The target is a response regulator with this sequence: MSEDAQDVVLIVEDDESIMFVLGEYLAGLGYRVLKAIDGEQAFEILATKPHLDLMVTDYRLPGGISGVQIAEPAIKLRPELKVIFISGYPQEILDCHSPITRNAPILAKPFDLDTLQEHIQRLLA

The starting binder is a nanobody, numbered sequentially along its chain: QLQLVESGGGLVQAGGSMRLSCAASRNFDNYILGWHRQAPGKQRELVAKIFREGTIYADSVKGRFTISRDNTKNTVYLQMNSLKVEDTAVYYCAAEDFYYPFDYWGQGTQVTVSS

Predicted complex (target, then binder):
Amino acid sequence: MSEDAQDVVLIVEDDESIMFVLGEYLAGLGYRVLKAIDGEQAFEILATKPHLDLMVTDYRLPGGISGVQIAEPAIKLRPELKVIFISGYPQEILDCHSPITRNAPILAKPFDLDTLQEHIQRLLA
Amino acid sequence: QLQLVESGGGLVQAGGSMRLSCAASRNFDNYILGWHRQAPGKQRELVAKIFREGTIYADSVKGRFTISRDNTKNTVYLQMNSLKVEDTAVYYCAAEDFYYPFDYWGQGTQVTVSS
Repeated sequence: MSEDAQDVVLIVEDDESIMFVLGEYLAGLGYRVLKAIDGEQAFEILATKPHLDLMVTDYRLPGGISGVQIAEPAIKLRPELKVIFISGYPQEILDCHSPITRNAPILAKPFDLDTLQEHIQRLLA
Repeated sequence: QLQLVESGGGLVQAGGSMRLSCAASRNFDNYILGWHRQAPGKQRELVAKIFREGTIYADSVKGRFTISRDNTKNTVYLQMNSLKVEDTAVYYCAAEDFYYPFDYWGQGTQVTVSS
């Protein structure tokens, strides 16, 4: 077994309750969790160049920034980075026309935690 | 529909301890459970909440109160130590549905801290 590092997930989510649930759920599954409540915090974390396997981000964030605008530069630095989008309006992600959104899972709010786990397992397998 | 019933309130002297219980009518694994309180003439405020293994406390109670749960009994507890007169309030158990914008509330239990 050559798995010596814990998988690392960055959560980008401005809703306190959703962040609380996602953070505890993913930690309970064994992930190391990094948390950002907006794009500014996400970029601050990314600028420290941490190891990162997965980004779970709300598509619509405060200040008019989108999760795609965070994920695009993150993937340039980390081509193996996987992304999951969370949205109350999934069609807006499909209309974005970004290459990232073509293959990234989209979880429509409200979403099932089991569905999130299934996407993570598929992406990180 | 989730039903919540509080118990354990009453009269206690300042510096004392009290434990509140909140029995839920069914499994609460996917709910954020918590305690809120409302003193006379004041707005209801969060005291503590719990989701699975994670907890959040109001600053005014950190270090004095502990929220916990027993999933086998579908029960959430609030252990209150070093009670102050300003902790006097009606304490409500609440559940926040993570998936939908529904809140469930108990009937409340009175806690009175005397000097």

All structures and binding outcomes here are predictions from a modeled interface, not measurements.

What happens when the binder's glutamate 53 is changed to serine? The variant scores far below the starting design, which is the template, meaning the best design so far. Glu53, in the CDR2 loop, only grazes the target's Glu24, and the variant cannot be placed on the target with confidence. So faint a contact does not explain the drop, and the mutation is discarded.

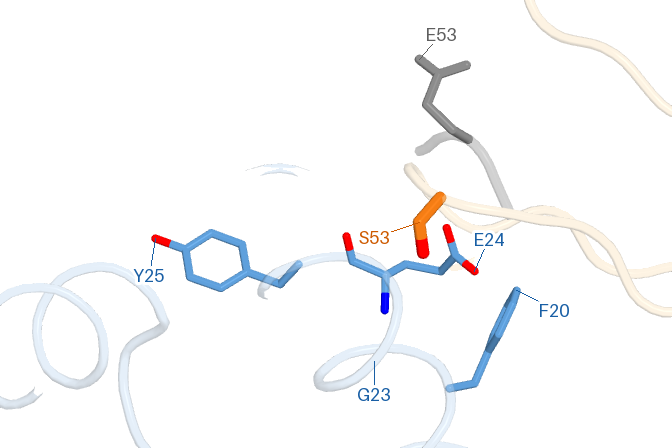
Glutamate 53 to serine is overlaid on the template's pose, with the old side chain gray, the new one orange, and the target's Phe20, Gly23, Glu24 and Tyr25 blue. In every panel, a dashed line is a polar contact in that particular model; a bond that most other predictions lack is treated as absent in the text.

What about changing its CDR2 neighbor, arginine 52, to isoleucine? This design is predicted to bind much more weakly than the template and is set aside. Arg52 lies against the target's Tyr25, whereas Ile52 has no reliable modeled position. A short, branched side chain may be unable to reach the ring as the long arginine does.

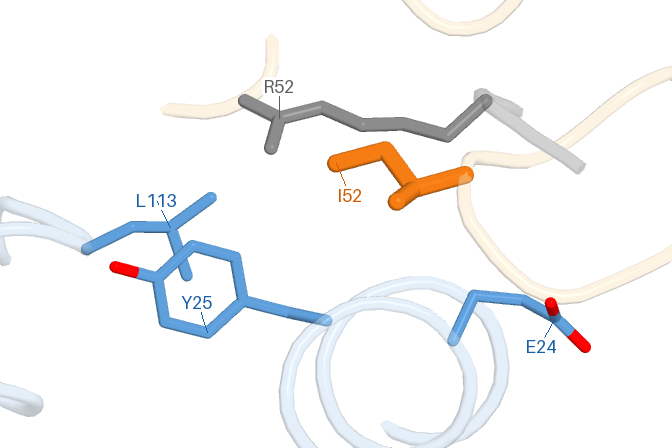
Arginine 52 to isoleucine is overlaid on the template's pose near the target's Glu24, Tyr25 and Leu113.

How does the binder fare with threonine 55 changed to leucine? It scores below the template, so threonine stays. This CDR2 residue only brushes the target's Phe20, and the variant's placement is uncertain, leaving the contacts with little to say about the loss.

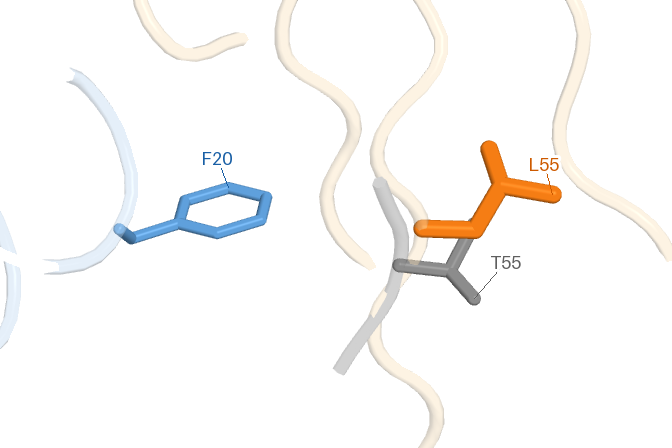
Threonine 55 to leucine is shown with the target's Phe20.

What if one trial changes the binder's glycine 54 to glutamate, threonine 55 to asparagine, phenylalanine 98 to serine and tyrosine 99 to arginine? The combination scores far below the template and is dropped. In CDR2, the Gly54 backbone hydrogen-bonds to the target's Glu24, while Thr55 is peripheral. In CDR3, Phe98 rests against the target's Ile18, Val21, Phe111 and Leu113, and Tyr99 against Pro110 and Phe111. The variant has no dependable pose. Polar side chains probably suit that hydrophobic patch poorly, and a new glutamate might repel Glu24, but these effects cannot be separated.

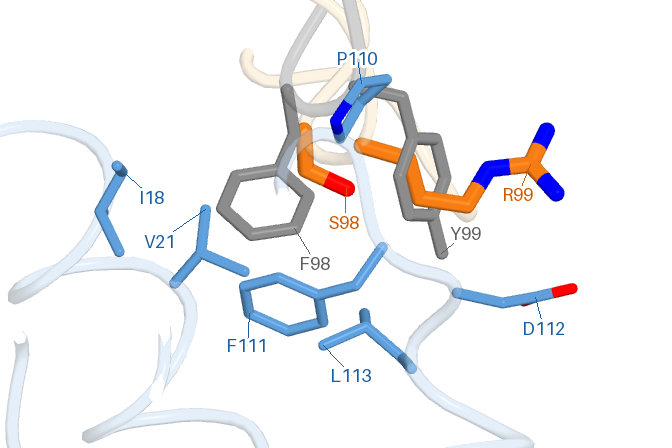
Tyrosine 99 to arginine and phenylalanine 98 to serine are laid onto the template's pose by the target's Ile18, Val21, Pro110 and Phe111.

What comes of changing the binder's isoleucine 32 to leucine, glutamate 53 to glycine, isoleucine 56 to tyrosine and phenylalanine 98 to leucine? Binding is predicted to be weaker, and the template stands. Ile32 in CDR1 sits against Ser17, Phe20 and Val21 on a target helix, and Ile56 in CDR2 also meets Phe20. Both leucines preserve hydrophobic character, while tyrosine adds bulk and glycine adds flexibility. With four mutations and no trustworthy placement, the cause remains open.

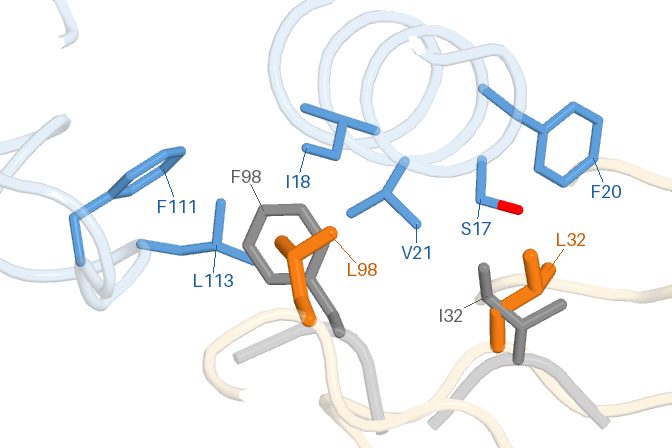
Phenylalanine 98 to leucine and isoleucine 32 to leucine appear with the target's Ser17, Ile18, Phe20 and Val21.

How does the binder respond to changing glutamate 53 to asparagine? It scores far below the template, which keeps Glu53. The light touch on the target's Glu24 gives way to an uncertain pose. Asparagine, like serine, removes a negative charge, but nothing in the contacts shows why that would matter.

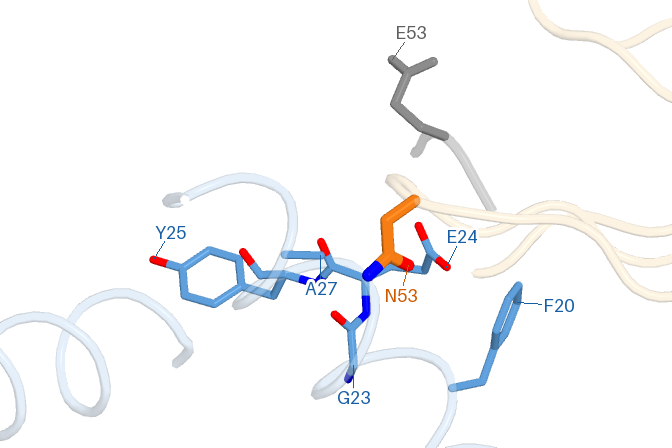
Glutamate 53 to asparagine is superimposed on the template's pose near the target's Phe20, Glu24, Tyr25 and Ala27.

What follows from changing the binder's glutamate 53 to glycine, phenylalanine 98 to glycine, tyrosine 99 to serine and tyrosine 100 to tryptophan? The variant is predicted to bind far more weakly and is not kept. Its contacts cannot be read reliably, but it lacks both rings that cover the patch around the target's Phe111. A larger ring at position 100, where tyrosine only skims the target's Pro110, may be no substitute. The change at 53 could also contribute.

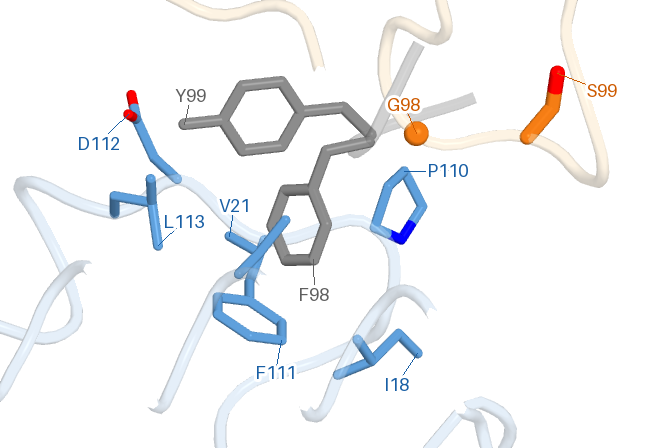
Phenylalanine 98 to glycine and tyrosine 99 to serine are overlaid on the template's pose beside the target's Ile18, Val21, Pro110 and Phe111.

What does changing the binder's phenylalanine 98 to tyrosine do on its own? It puts the design far below the template, so the mutation is discarded. Tyrosine adds just a hydroxyl, but the target residues around Phe98, namely Ile18, Val21, Phe111 and Leu113, are all nonpolar. The hydroxyl may find neither room nor a hydrogen-bond partner there, although the variant's pose is too uncertain to confirm this.

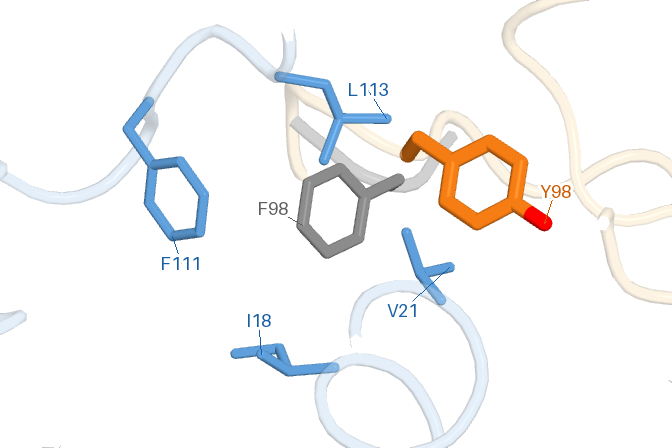
Phenylalanine 98 to tyrosine is laid onto the template's pose among the target's Ile18, Val21, Phe111 and Leu113.

And if the binder's isoleucine 50 is changed to tryptophan? Predicted binding is much weaker, and isoleucine stays. Ile50 in CDR2 makes only glancing contact with the target's Phe20, and the variant has no clear placement. The bulky ring might disturb the nanobody's own packing, but the interface contacts do not settle the matter.

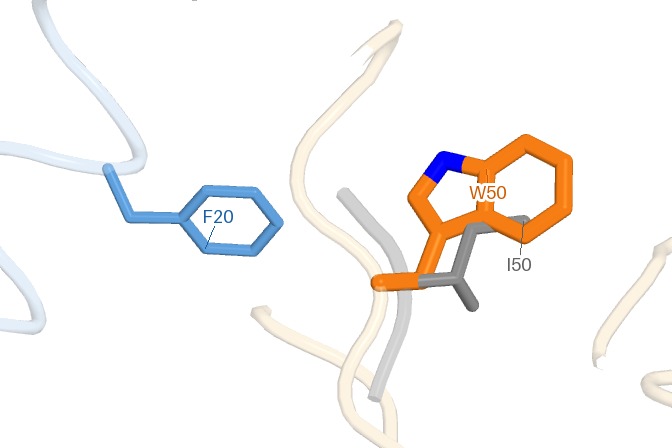
Isoleucine 50 to tryptophan is superimposed on the template's pose with the target's Phe20.

What is the effect of changing the binder's lysine 49 to histidine? The design scores far below the template and is set aside. Lys49 in CDR2 leans on the target's Phe20, while His49 cannot be located with confidence. Lysine offers a long, flexible hydrocarbon stem with a charged tip, which a shorter, stiffer ring may be unable to mimic.

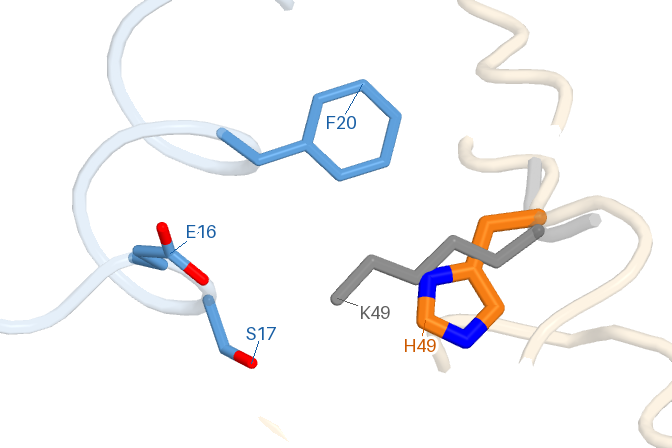
Lysine 49 to histidine is shown with the target's Glu16, Ser17 and Phe20.

How does a trial fare that changes the binder's arginine 52 to lysine, glutamate 53 to glycine, phenylalanine 98 to glycine and tyrosine 99 to serine? It scores far below the template, and none of the four is carried forward. No reliable pose emerges. Lysine preserves the positive charge at the position facing the target's Tyr25, but CDR3 again loses two large side chains from the hydrophobic patch. That loss is a plausible cause, though the trial does not isolate it.

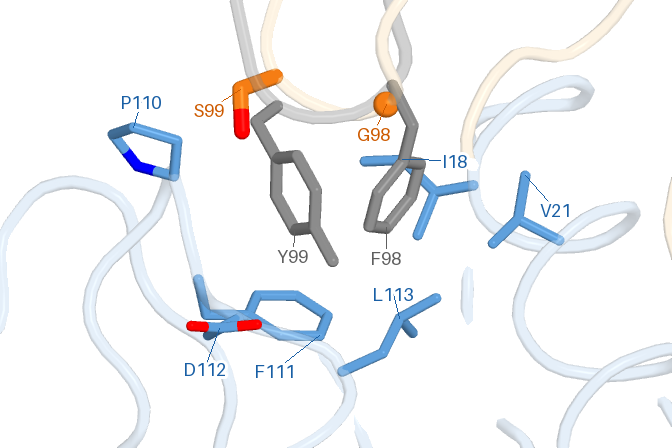
Tyrosine 99 to serine and phenylalanine 98 to glycine are overlaid on the template's pose near the target's Ile18, Pro110, Phe111 and Leu113.

What comes of changing the binder's isoleucine 32 to leucine, phenylalanine 98 to leucine, tyrosine 99 to phenylalanine and tyrosine 100 to leucine? This design is predicted to bind far more tightly and becomes the template. Leu32 retains the target's Phe20 and Val21 but gives up Ser17. Leu98 lies along the target helix at Ser17, Ile18 and Val21, leaving Phe111 and Leu113. Phe99 now meets the target's Ile18, Leu22, Lys109, Phe111 and Leu113, and its backbone hydrogen-bonds to that of Phe111. Leu100 covers the target's Pro110 and Phe111.

Elsewhere, the binder's Asn30 and Phe51 gain contact with the target's Leu113, and the hydrogen bond to the target's Ser17 passes from Glu96 to Lys49. One reading is that a smaller residue at 98 makes room for a ring at 99, now free of its hydroxyl, to settle into the hydrophobic patch. No single mutation can take the credit, and Leu32 and Leu98 also appear in an earlier combination that scores below the start.

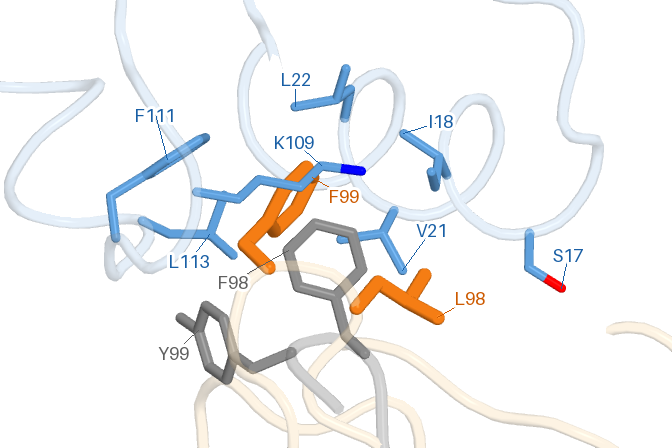
Tyrosine 99 to phenylalanine and phenylalanine 98 to leucine appear with the target's Ser17, Ile18, Val21, Leu22, Lys109, Phe111 and Leu113.

What happens when the binder's leucine 100 is changed to glycine? The variant scores above the template and replaces it. Leu100 rests on the target's Pro110 and Phe111, whereas Gly100 merely grazes Pro110, so the contacts do not explain the gain. Glycine's backbone freedom may let CDR3 seat its neighboring residues with less strain.

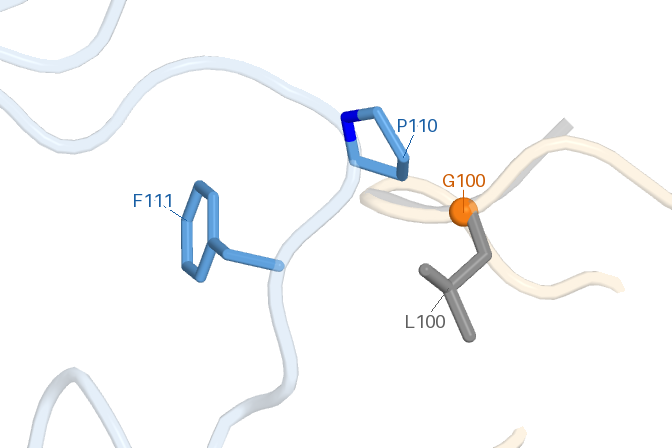
Leucine 100 to glycine is shown with the target's Pro110 and Phe111.

What about changing the binder's leucine 32 to phenylalanine, phenylalanine 51 to serine, arginine 52 to asparagine and glycine 100 to alanine? The result is predicted to bind much more weakly and is dropped. In the template, Phe51 in CDR2 spans the target's Phe20, Val21, Glu24, Tyr25 and Leu113, a surface serine could hardly cover. Phe32 might also crowd the target's Phe20 and Val21, Asn52 might fall short of Tyr25, and Ala100 might stiffen CDR3. The variant's pose is uncertain, and the blame cannot be apportioned.

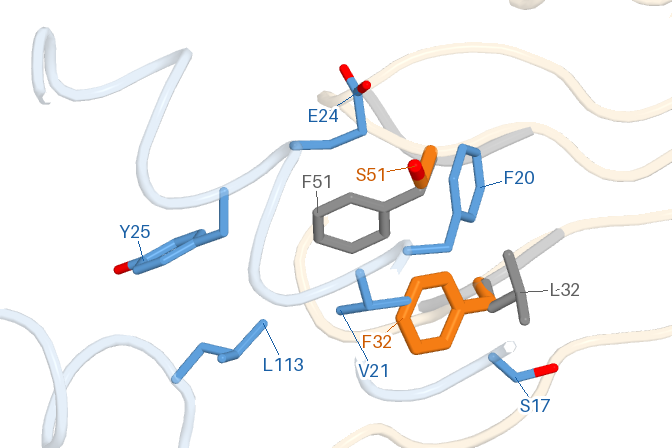
Phenylalanine 51 to serine and leucine 32 to phenylalanine are laid onto the template's pose by the target's Phe20, Val21, Glu24, Tyr25 and Leu113.

How does the binder do with arginine 52 changed to leucine? It scores below the template, so arginine stays. Leu52 lies against the target's Glu24 instead of Tyr25, and the binder's Asn30 loses contact with the target's Leu113. Together with the isoleucine trial, this suggests that hydrophobicity is not enough here, and that arginine's reach and flat, charged end suit the tyrosine ring.

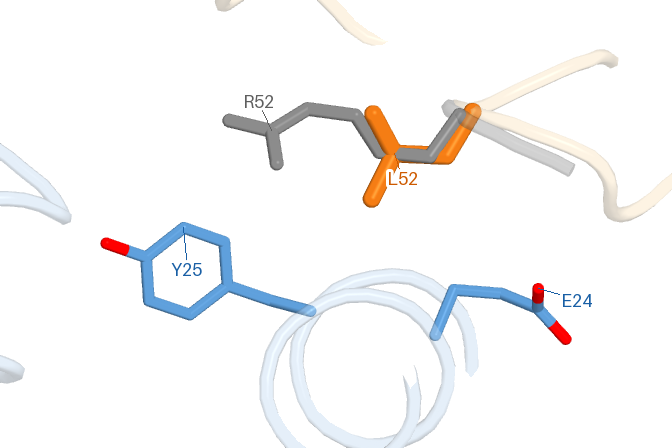
Arginine 52 to leucine appears beside the target's Glu24 and Tyr25.

What does changing the binder's glutamate 53 to serine do in the present template? The variant scores about the same, and the template is retained. Ser53, like Glu53, only brushes the target's Glu24. The same mutation is very costly in the starting design, so perhaps the remodeled interface depends less on this position, though the local contacts do not show why.

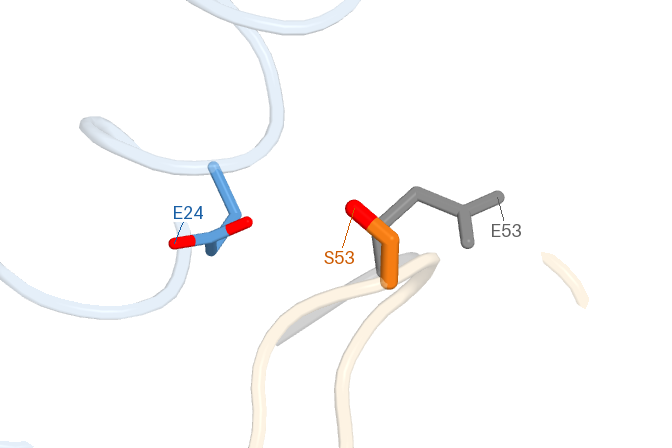
Glutamate 53 to serine is shown with the target's Glu24.

The best design overall carries Leu32, Leu98, Phe99 and Gly100. It has a confidently modeled interface and is predicted to bind far more tightly than the start. Its sequence is: QLQLVESGGGLVQAGGSMRLSCAASRNFDNYLLGWHRQAPGKQRELVAKIFREGTIYADSVKGRFTISRDNTKNTVYLQMNSLKVEDTAVYYCAAEDLFGPFDYWGQGTQVTVSS

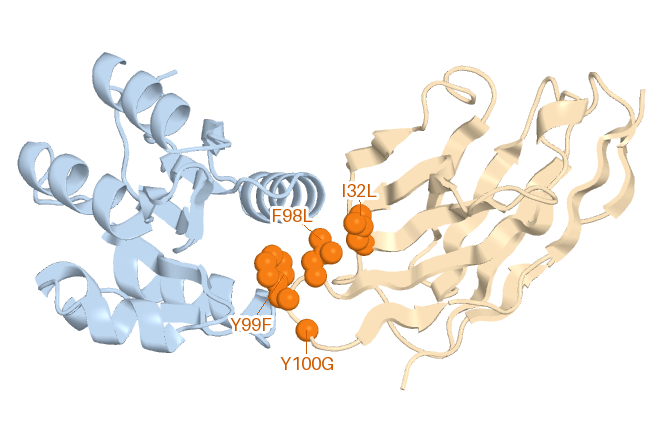
The whole final complex shows the target in pale blue and the binder in pale orange, with side chains that differ from the start as orange spheres.

The predictions favor a binder that covers the target's hydrophobic helical surface, from Ile18 to Tyr25, together with nearby Phe111 and Leu113. In CDR3, the preferred pairing is leucine at 98 against the helix and phenylalanine at 99 in the nonpolar patch, with a backbone hydrogen bond to the target's Phe111. At 100, glycine is favored over leucine despite touching less. The binder's aromatic Phe51 and aliphatic Leu32 and Ile56 cover the area around the target's Phe20 and Val21, its long Arg52 reaches Tyr25, and its Asn30 meets Leu113. Hydrogen bonds run from the binder's Lys49 to the target's Ser17 and from the Gly54 backbone to the target's Glu24.

The predictions disfavor combinations that put small or polar residues at binder positions 51, 98 or 99, as well as shorter aliphatic side chains at 52. In the starting design they also disfavor histidine at 49, tryptophan at 50, leucine at 55 and tyrosine at 98. Serine and asparagine at 53 are costly there too, yet serine is tolerated in the final design, so a preference seen in one template is worth checking again in the next.